# Mutations in a nanobody directed at a Pseudonocardia DUF4873 protein

The target is a DUF4873 domain-containing protein from Pseudonocardia.

Target sequence: MDEDDYAGPATVEVAGRELAVWARMVAVFEPTDGQTHWSGRLNSDHTLHELLDGSSTEITLRTTDGRATGKIGDPDPWGRYRVTGTGHPPFPPAPFPPAPVPLS

Starting nanobody, numbered sequentially along the chain: QVQLVESGGGLVQPGGRLRLSCAASGFTDSSFFMQWYRQSPGTERELVAAILWSNGETDYGDSVKGRFTISRDNAKTTVYLEMNSLKPEDTATYYCSALQGANTYWGRGTQVTVSS

In silico complex, binder last:
């Protein structure tokens, strides 16, 4: 059962490269610091694995309607990478921003 | 520059089937998603299906899983949406979309109407 706030396509920017990856993410307001925190997992990707070389590093995540900077950390046993960030998440709240609407 | 052209919409009876196509051009590499979204009047648009071009992996919205299939023709850079067991609630404008890098691209949309 899918309990993520976002599950779908994303672009991760890391080490000067932009890669299309599947992402599952949530955002939670943390009373202790008064900020929204977001976290999730990026599906395994061969190129992403080669770029990260086992280091935690800064990234930018983008979806159709949002972007944010964050960090990418250790992969799980299935090769999925954990991502985290603070502030506005890289996915939109519902409803989505306006899509282009054809006139014809 | 990325361009997307949908086709294949129309009027169909409940239980029927349709195939949508989206011809795409202008990508610089295979690291992108092709996506189908839909929107009915008075509702939020919803992601229907997506395919990761680099490896062909697919995912679907819960409301269409098992009934719709996204597929591709790599040689033509064309994505398809096979819609089976159509229901009146599938009535919507269907949009082809692509996500590559910092950019999201949208087609003009094609209407699908499921009605008796």
């Amino acid at each position: 059962m899918d309990e993520d706030d976002y599950a779908g396509p994303a672009t991760v920017e890391v080490a000067g490269r932009e890669l299309a990856v599947w992402a599952r993410m949530v955002a939670v307001f943390e009373p202790t610091d008064g900020q929204t925190h977001w976290s999730g997992r990026l599906n395994s990707d061969h190129t992403l694995h080669e770029l990260l070389d086992g280091s935690s590093t800064e990234i930018t995540l983008r979806t159709t309607d949002g972007r944010a900077t964050g960090k990418i950390g250790d992969p799980d046993p299935w090769g999925r990478y954990r991502v985290t960030g603070t502030g506005h998440p890289p996915f939109p709240p519902a409803p989505f921003p306006p899509a282009p609407v054809p006139l014809s | 520059q990325v361009q997307l052209v949908e086709s294949g919409g129309g009027l169909v009876q409940p239980g029927g089937r349709l195939r949508l196509s989206c011809a795409a051009s202008g990508f610089t590499d295979s690291s992108f998603f092709m996506q189908w979204y839909r929107q009915s009047p008075g509702t939020e648009r919803e992601l229907v299906a997506a395919i990761l071009w680099s490896n062909g992996e697919t995912d679907y919205g819960d409301s269409v899983k098992g009934r719709f299939t996204i597929s591709r023709d790599n040689a033509k850079t064309t994505v398809y949406l096979e819609m089976n067991s159509l229901k009146p609630e599938d009535t919507a404008t269907y949009y082809c979309s692509a996500l590559q890098g910092a950019n999201t691209y949208w087609g003009r949309g094609t209407q699908v109407t499921v009605s008796s």

All structures and binding outcomes described here are computational predictions, not measurements.

## Trial 1: T58V

Predicted affinity rises with T58V in CDR2, and this variant becomes the baseline. Both threonine and valine only graze the target's W22, so the contacts do not explain the gain. Exchanging a hydroxyl for a methyl may suit the nanobody's local structure.

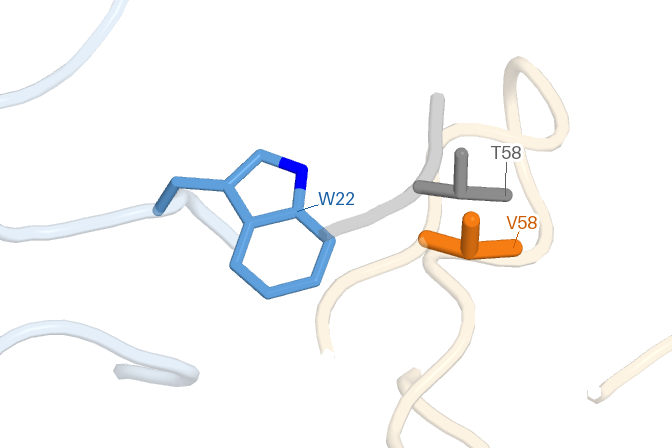
T58V beside target W22, with the old side chain gray, the new one orange and the target blue. Only one of the repeated predictions is pictured each time, with dashes for its possible hydrogen bonds; a bond that most other predictions lack is treated as absent in the text.

## Trial 2: L52F

L52F in CDR2 brings a large predicted loss and is discarded. Leucine rests against the target's A20 and W22, whereas the phenylalanine variant cannot be placed reliably. A larger, rigid ring probably fits this space poorly.

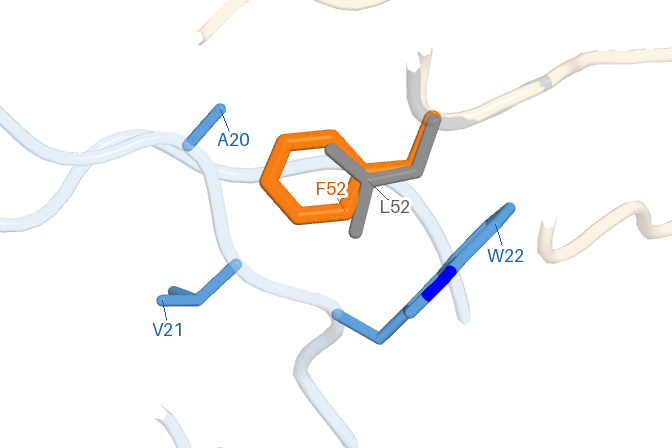
L52F laid onto the baseline pose, with target A20, V21 and W22.

## Trial 3: L52Y/G101K

With L52Y/G101K, computed binding goes down sharply, and the baseline stands. Beforehand, L52 contacts target A20 and W22, and the backbone of CDR3's G101 hydrogen-bonds to target T11; afterwards, no dependable complex emerges. A ring at 52 is again suspect, although the lysine may contribute.

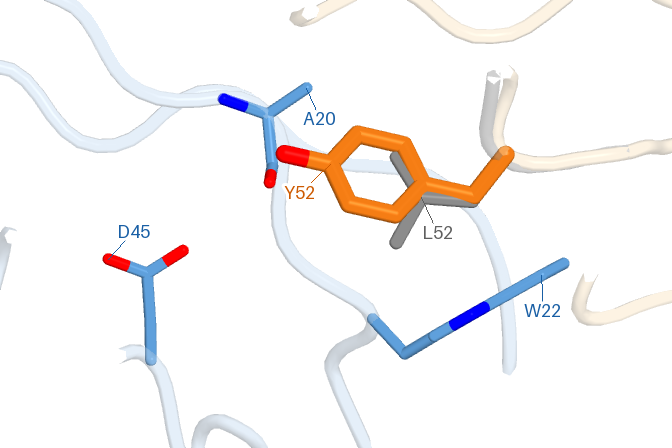
L52Y superimposed on the baseline pose, near target A20, W22 and D45.

## Trial 4: E57K/L99R

E57K/L99R is predicted to be very damaging and is dropped. In the baseline, CDR2's E57 lies against target W22 and hydrogen-bonds to it, while CDR3's L99 covers target P9 and A10. The variant's binding mode is uncertain. Long, positively charged side chains may suit these largely nonpolar partners poorly, but the two effects cannot be separated.

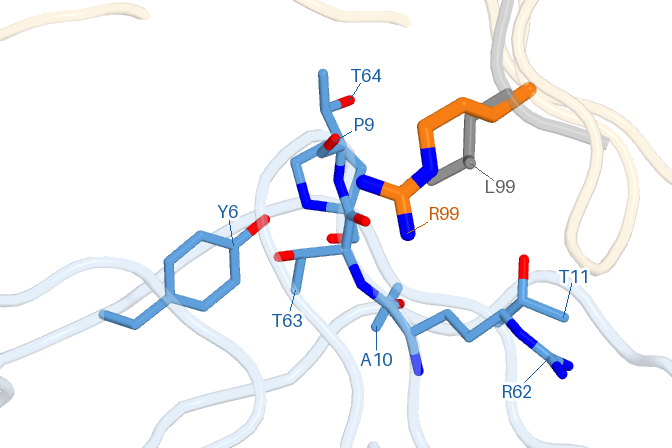
L99R on the baseline pose, among target Y6, P9, A10, T11, R62, T63 and T64.

## Trial 5: F32Y/D59N

F32Y/D59N is predicted to be tolerated, but offers no advantage and is not kept. In CDR1, tyrosine brushes target A20 as phenylalanine does. In CDR2, asparagine preserves aspartate's packing against target W22, suggesting that this contact needs no negative charge.

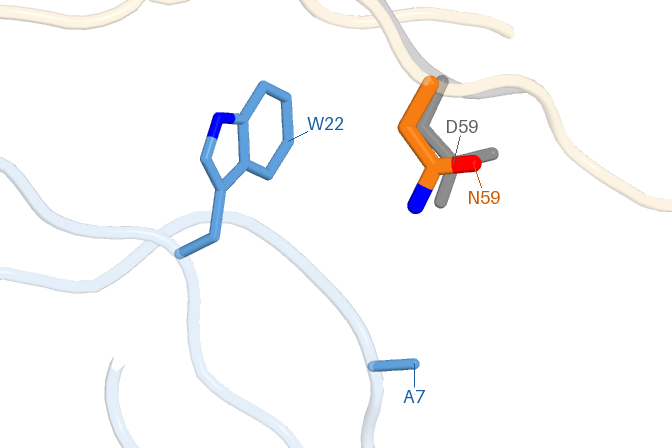
D59N beside target A7 and W22.

## Trial 6: F32L

Predicted affinity falls steeply with F32L, so phenylalanine stays. F32 has only marginal contact with target A20, yet the leucine variant has no reliable placement. Since tyrosine appears acceptable here, an aromatic ring may serve to hold CDR1 in shape.

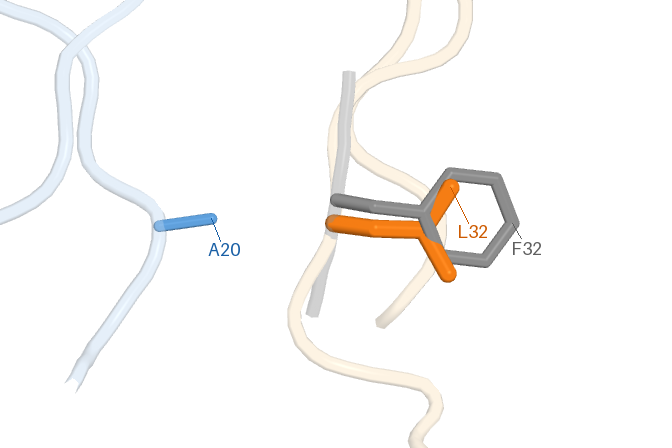
F32L near target A20.

## Trial 7: S30N/I51L

S30N/I51L yields a predicted gain, and both mutations join T58V in the baseline. Position 30 in CDR1 has no persistent target contact before or after, and position 51 in CDR2 acquires only a glancing one with target W22. The benefit may be indirect and cannot be assigned to either mutation.

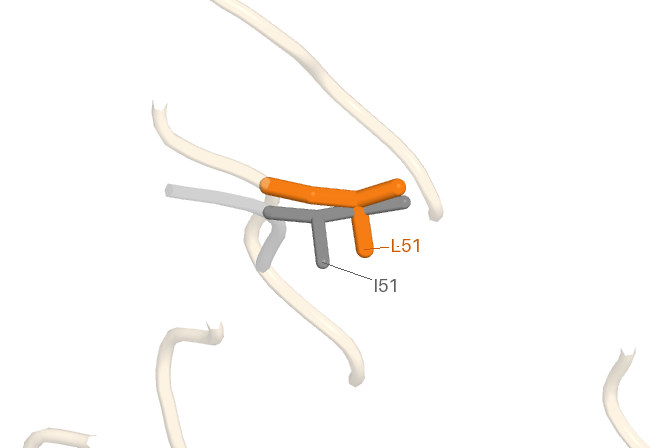
I51L, with no target residue close enough to draw.

## Trial 8: F32L/V58E

F32L/V58E is expected to reduce affinity greatly and is rejected. F32 and V58 only skim target A20 and W22, respectively, but the variant yields no trustworthy complex. F32L alone behaves similarly in trial 6, so little can be concluded about the glutamate.

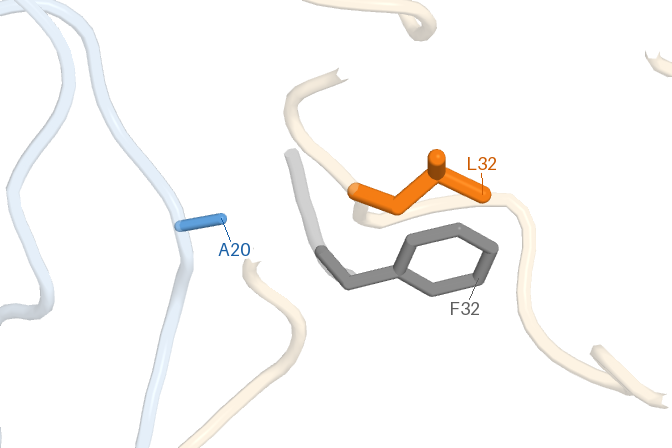
F32L alongside target A20.

## Trial 9: E57Q

Computed binding is essentially unchanged by E57Q, and the baseline remains. Glutamine retains both the hydrogen bond and the packing with target W22. Its amide oxygen can accept a hydrogen bond much as a carboxylate does, so the charge appears dispensable.

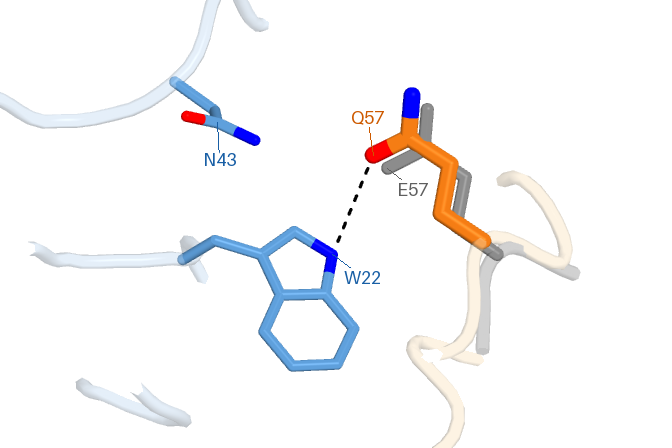
E57Q with target W22 and N43.

## Trial 10: E57Q/Q100Y

E57Q/Q100Y is predicted to be advantageous, and both mutations enter the baseline. Q57 keeps its contacts with target W22, while position 100 in CDR3 goes from grazing target T11 to having no stable partner. Elsewhere, framework Y37 gains packing and a hydrogen bond with target T64, the nanobody's Q35 settles against target P9, and its A102 loses packing with target R62.

Because E57Q alone is neutral, the gain points to Y100, by itself or together with Q57. The tyrosine may act indirectly, adjusting how CDR3 and the adjacent framework meet the target.

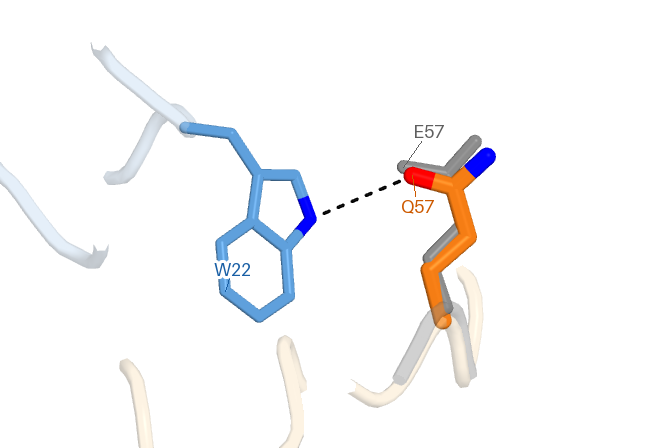
E57Q against target W22.

## Trial 11: S31N/L99F

Predicted affinity falls with S31N/L99F, which is set aside. In CDR1, serine's hydrogen bond to the backbone of target A20 gives way to faint contacts with target E18, L19 and A20. F99 keeps leucine's contacts with target P9, A10 and T63, but not T11.

The nanobody shifts: its Y37 leaves target T64, and its L47 moves from target P9 to W22. New hydrogen bonds, from N55 to target D45 and from Q57 to the backbone of target S44, apparently do not compensate.

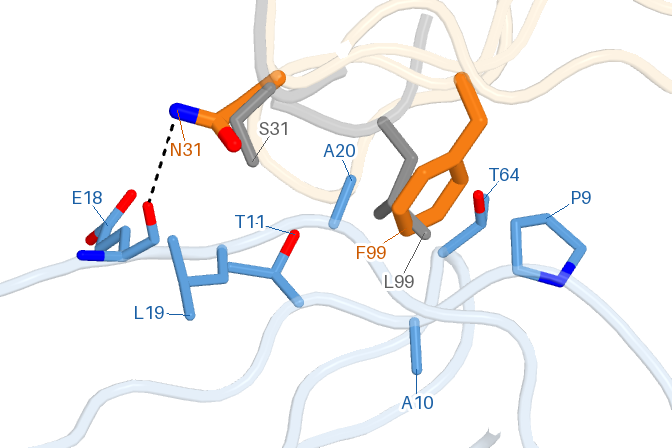
L99F and S31N with target P9, A10, T11, E18, L19, A20 and T64.

## Trial 12: S31W/Q35T

A large predicted loss follows S31W/Q35T, and neither mutation is retained. In the baseline, S31 bonds to the target's A20 backbone, and Q35 touches target P9 and hydrogen-bonds to target T64. The variant cannot be positioned with confidence. Tryptophan may be too bulky, threonine too short, or both.

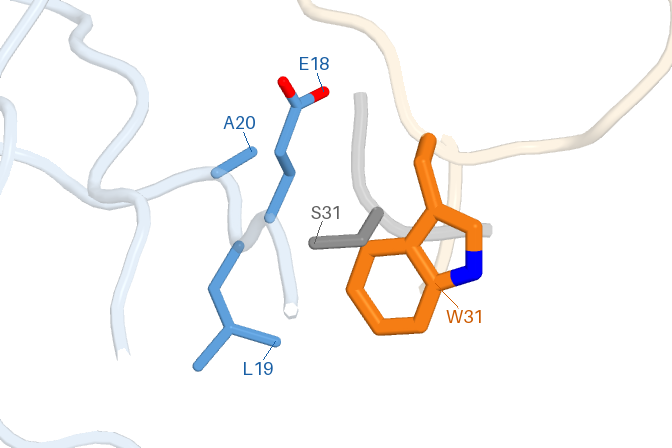
S31W near target E18, L19 and A20.

## Trial 13: L99I

L99I sends computed binding far down, so leucine stays. Leucine reaches target P9, A10, T11 and T63, whereas isoleucine keeps only P9. Framework Y37 and L47 also lose target T64 and P9, respectively. Since the two side chains are isomers, shape is the likely cause: branching next to the backbone seems to prevent the same fit.

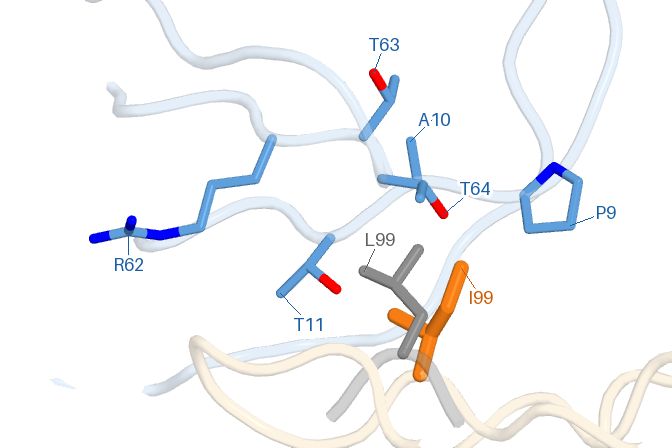
L99I among target P9, A10, T11, R62, T63 and T64.

## Trial 14: D59V/G101Y

D59V/G101Y is predicted to be severely damaging, leaving the baseline in place. V59 still lies against target W22, and Y101 keeps the backbone bond to target T11 while adding contact with target E18. However, Y37 loses its hydrogen bond to target T64, and L47 and L99 lose packing with target P9 and T11, respectively. These wider losses may outweigh the added contact.

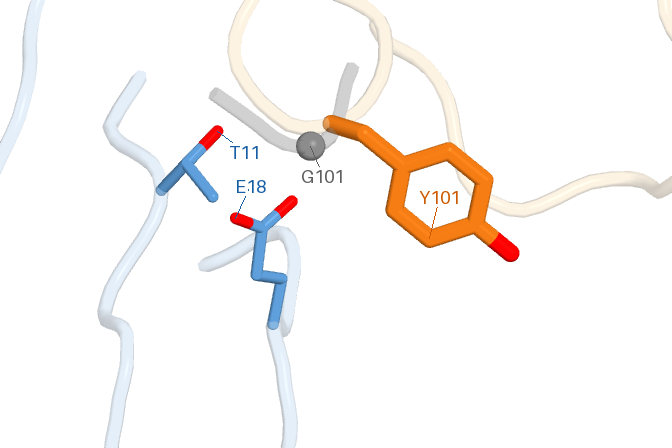
G101Y with target T11 and E18.

## Trial 15: F32D/T104S

Predicted affinity falls markedly with F32D/T104S, and the pair is dropped. F32 ordinarily grazes target A20, and CDR3's T104 rests on target T64; the variant has no convincing bound arrangement. Losing the ring at 32 could suffice, although removing threonine's methyl may also cost packing.

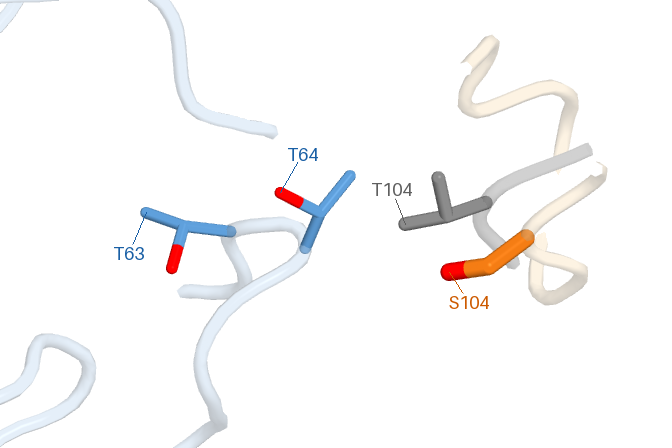
T104S beside target T63 and T64.

## Trial 16: D59Y/G101D

D59Y/G101D is expected to reduce affinity substantially and is not adopted. Y59 stays against target W22 and adds a hydrogen bond to target N43, but D101 loses the backbone bond to target T11 and merely brushes target E18, whose like charge may repel it. The nanobody moves, and its T104 gains a hydrogen bond to target T64, while Y37 leaves that residue and A50 leaves target P9.

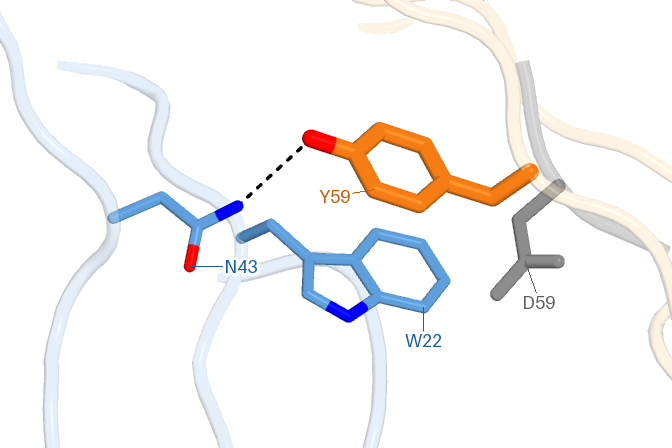
D59Y with target W22 and N43.

## Trial 17: D59A/L99S

Computed binding goes down steeply with D59A/L99S, so the baseline holds. A59 trades packing against target W22 for light contact with target A7, G8 and W22. S99 gives up all of leucine's packing and only skims target A20. The nanobody shifts, separating Q35 from target P9 and Y37 from target T64. The smaller side chains probably leave nonpolar surface uncovered.

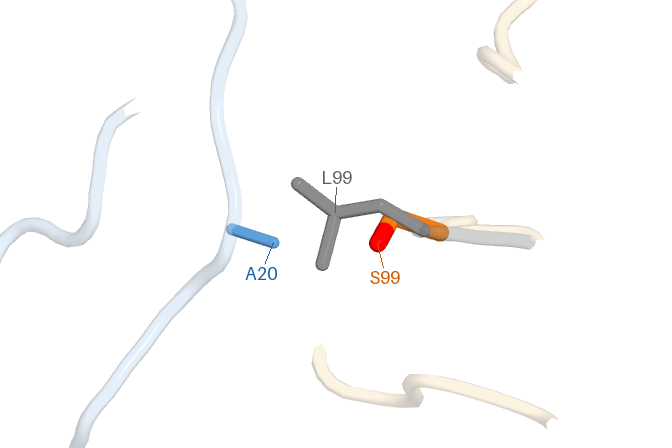
L99S near target A20, with the old binder laid onto the new pose.

## Trial 18: S31N/F33L

S31N/F33L produces a heavy predicted loss and is discarded. In the baseline, S31 bonds to the target's A20 backbone, and CDR1's F33 spans target P9, A20, V21 and W22. No reliable complex is obtained for the variant. Leucine may lack the ring's breadth, but S31N also accompanies a loss in trial 11 and may share responsibility.

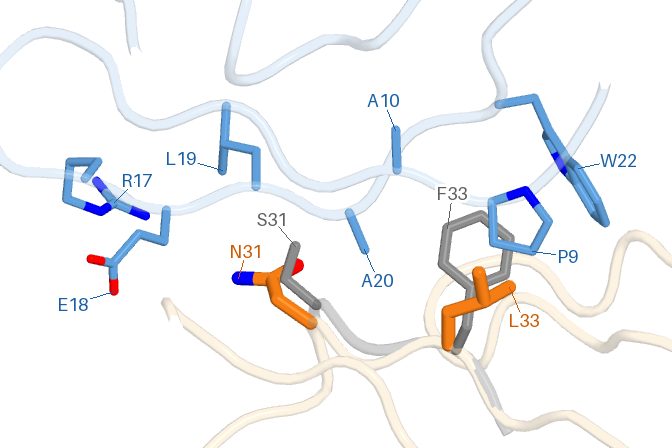
F33L and S31N on the baseline pose, with target P9, A10, R17, E18, L19, A20 and W22.

## Trial 19: F32L/F33I

F32L/F33I is predicted to be highly damaging and is not kept. F32's slight contact with target A20 and F33's broad contact around target P9 and W22 give way to an uncertain binding mode. As F32L alone causes a large loss, the effect of F33I remains unknown.

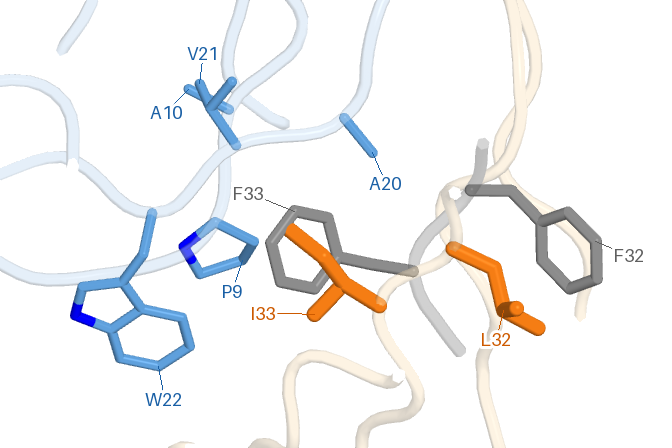
F33I and F32L with target P9, A10, A20, V21 and W22.

## The resulting design: S30N/I51L/E57Q/T58V/Q100Y

The best design is the baseline established in trial 10, whose predicted binding is far better than that of the starting nanobody. Its interface is modelled with confidence.

Final sequence: QVQLVESGGGLVQPGGRLRLSCAASGFTDNSFFMQWYRQSPGTERELVAALLWSNGQVDYGDSVKGRFTISRDNAKTTVYLEMNSLKPEDTATYYCSALYGANTYWGRGTQVTVSS

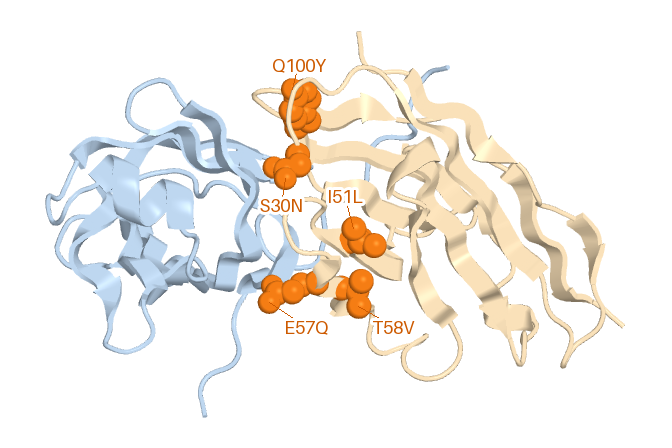
The final complex, with the target pale blue, the nanobody pale orange and the mutated side chains as orange spheres.

The predictions favor a binder that covers the target's strand surface around P9, A20 and W22 with closely fitting nonpolar side chains, here F33, L47, A50, L52 and L99. The evidence is clearest for leucine at 52 and 99; the case for F33 rests mainly on its contacts. Beside target W22, binder positions 57 and 59 accept either an acid or its amide.

Polar contacts surround this patch. The binder's small S31 and G101 hydrogen-bond to the target's strands, its Q35 and Y37 to target T64, and its A102 backbone to target R62. Binder T104 and W106 also lie against T64, and binder R45 forms a salt bridge with target D65.

The predictions disfavor aromatic rings at 52, isoleucine at 99 and loss of the ring at 32. Less certainly, because they occur only in pairs, they disfavor other replacements of L99 and changes to S31, F33 or G101. They favor preserving the chemistry of the central contacts while varying positions that scarcely meet the target, as with V58, Y100 and the N30/L51 pair.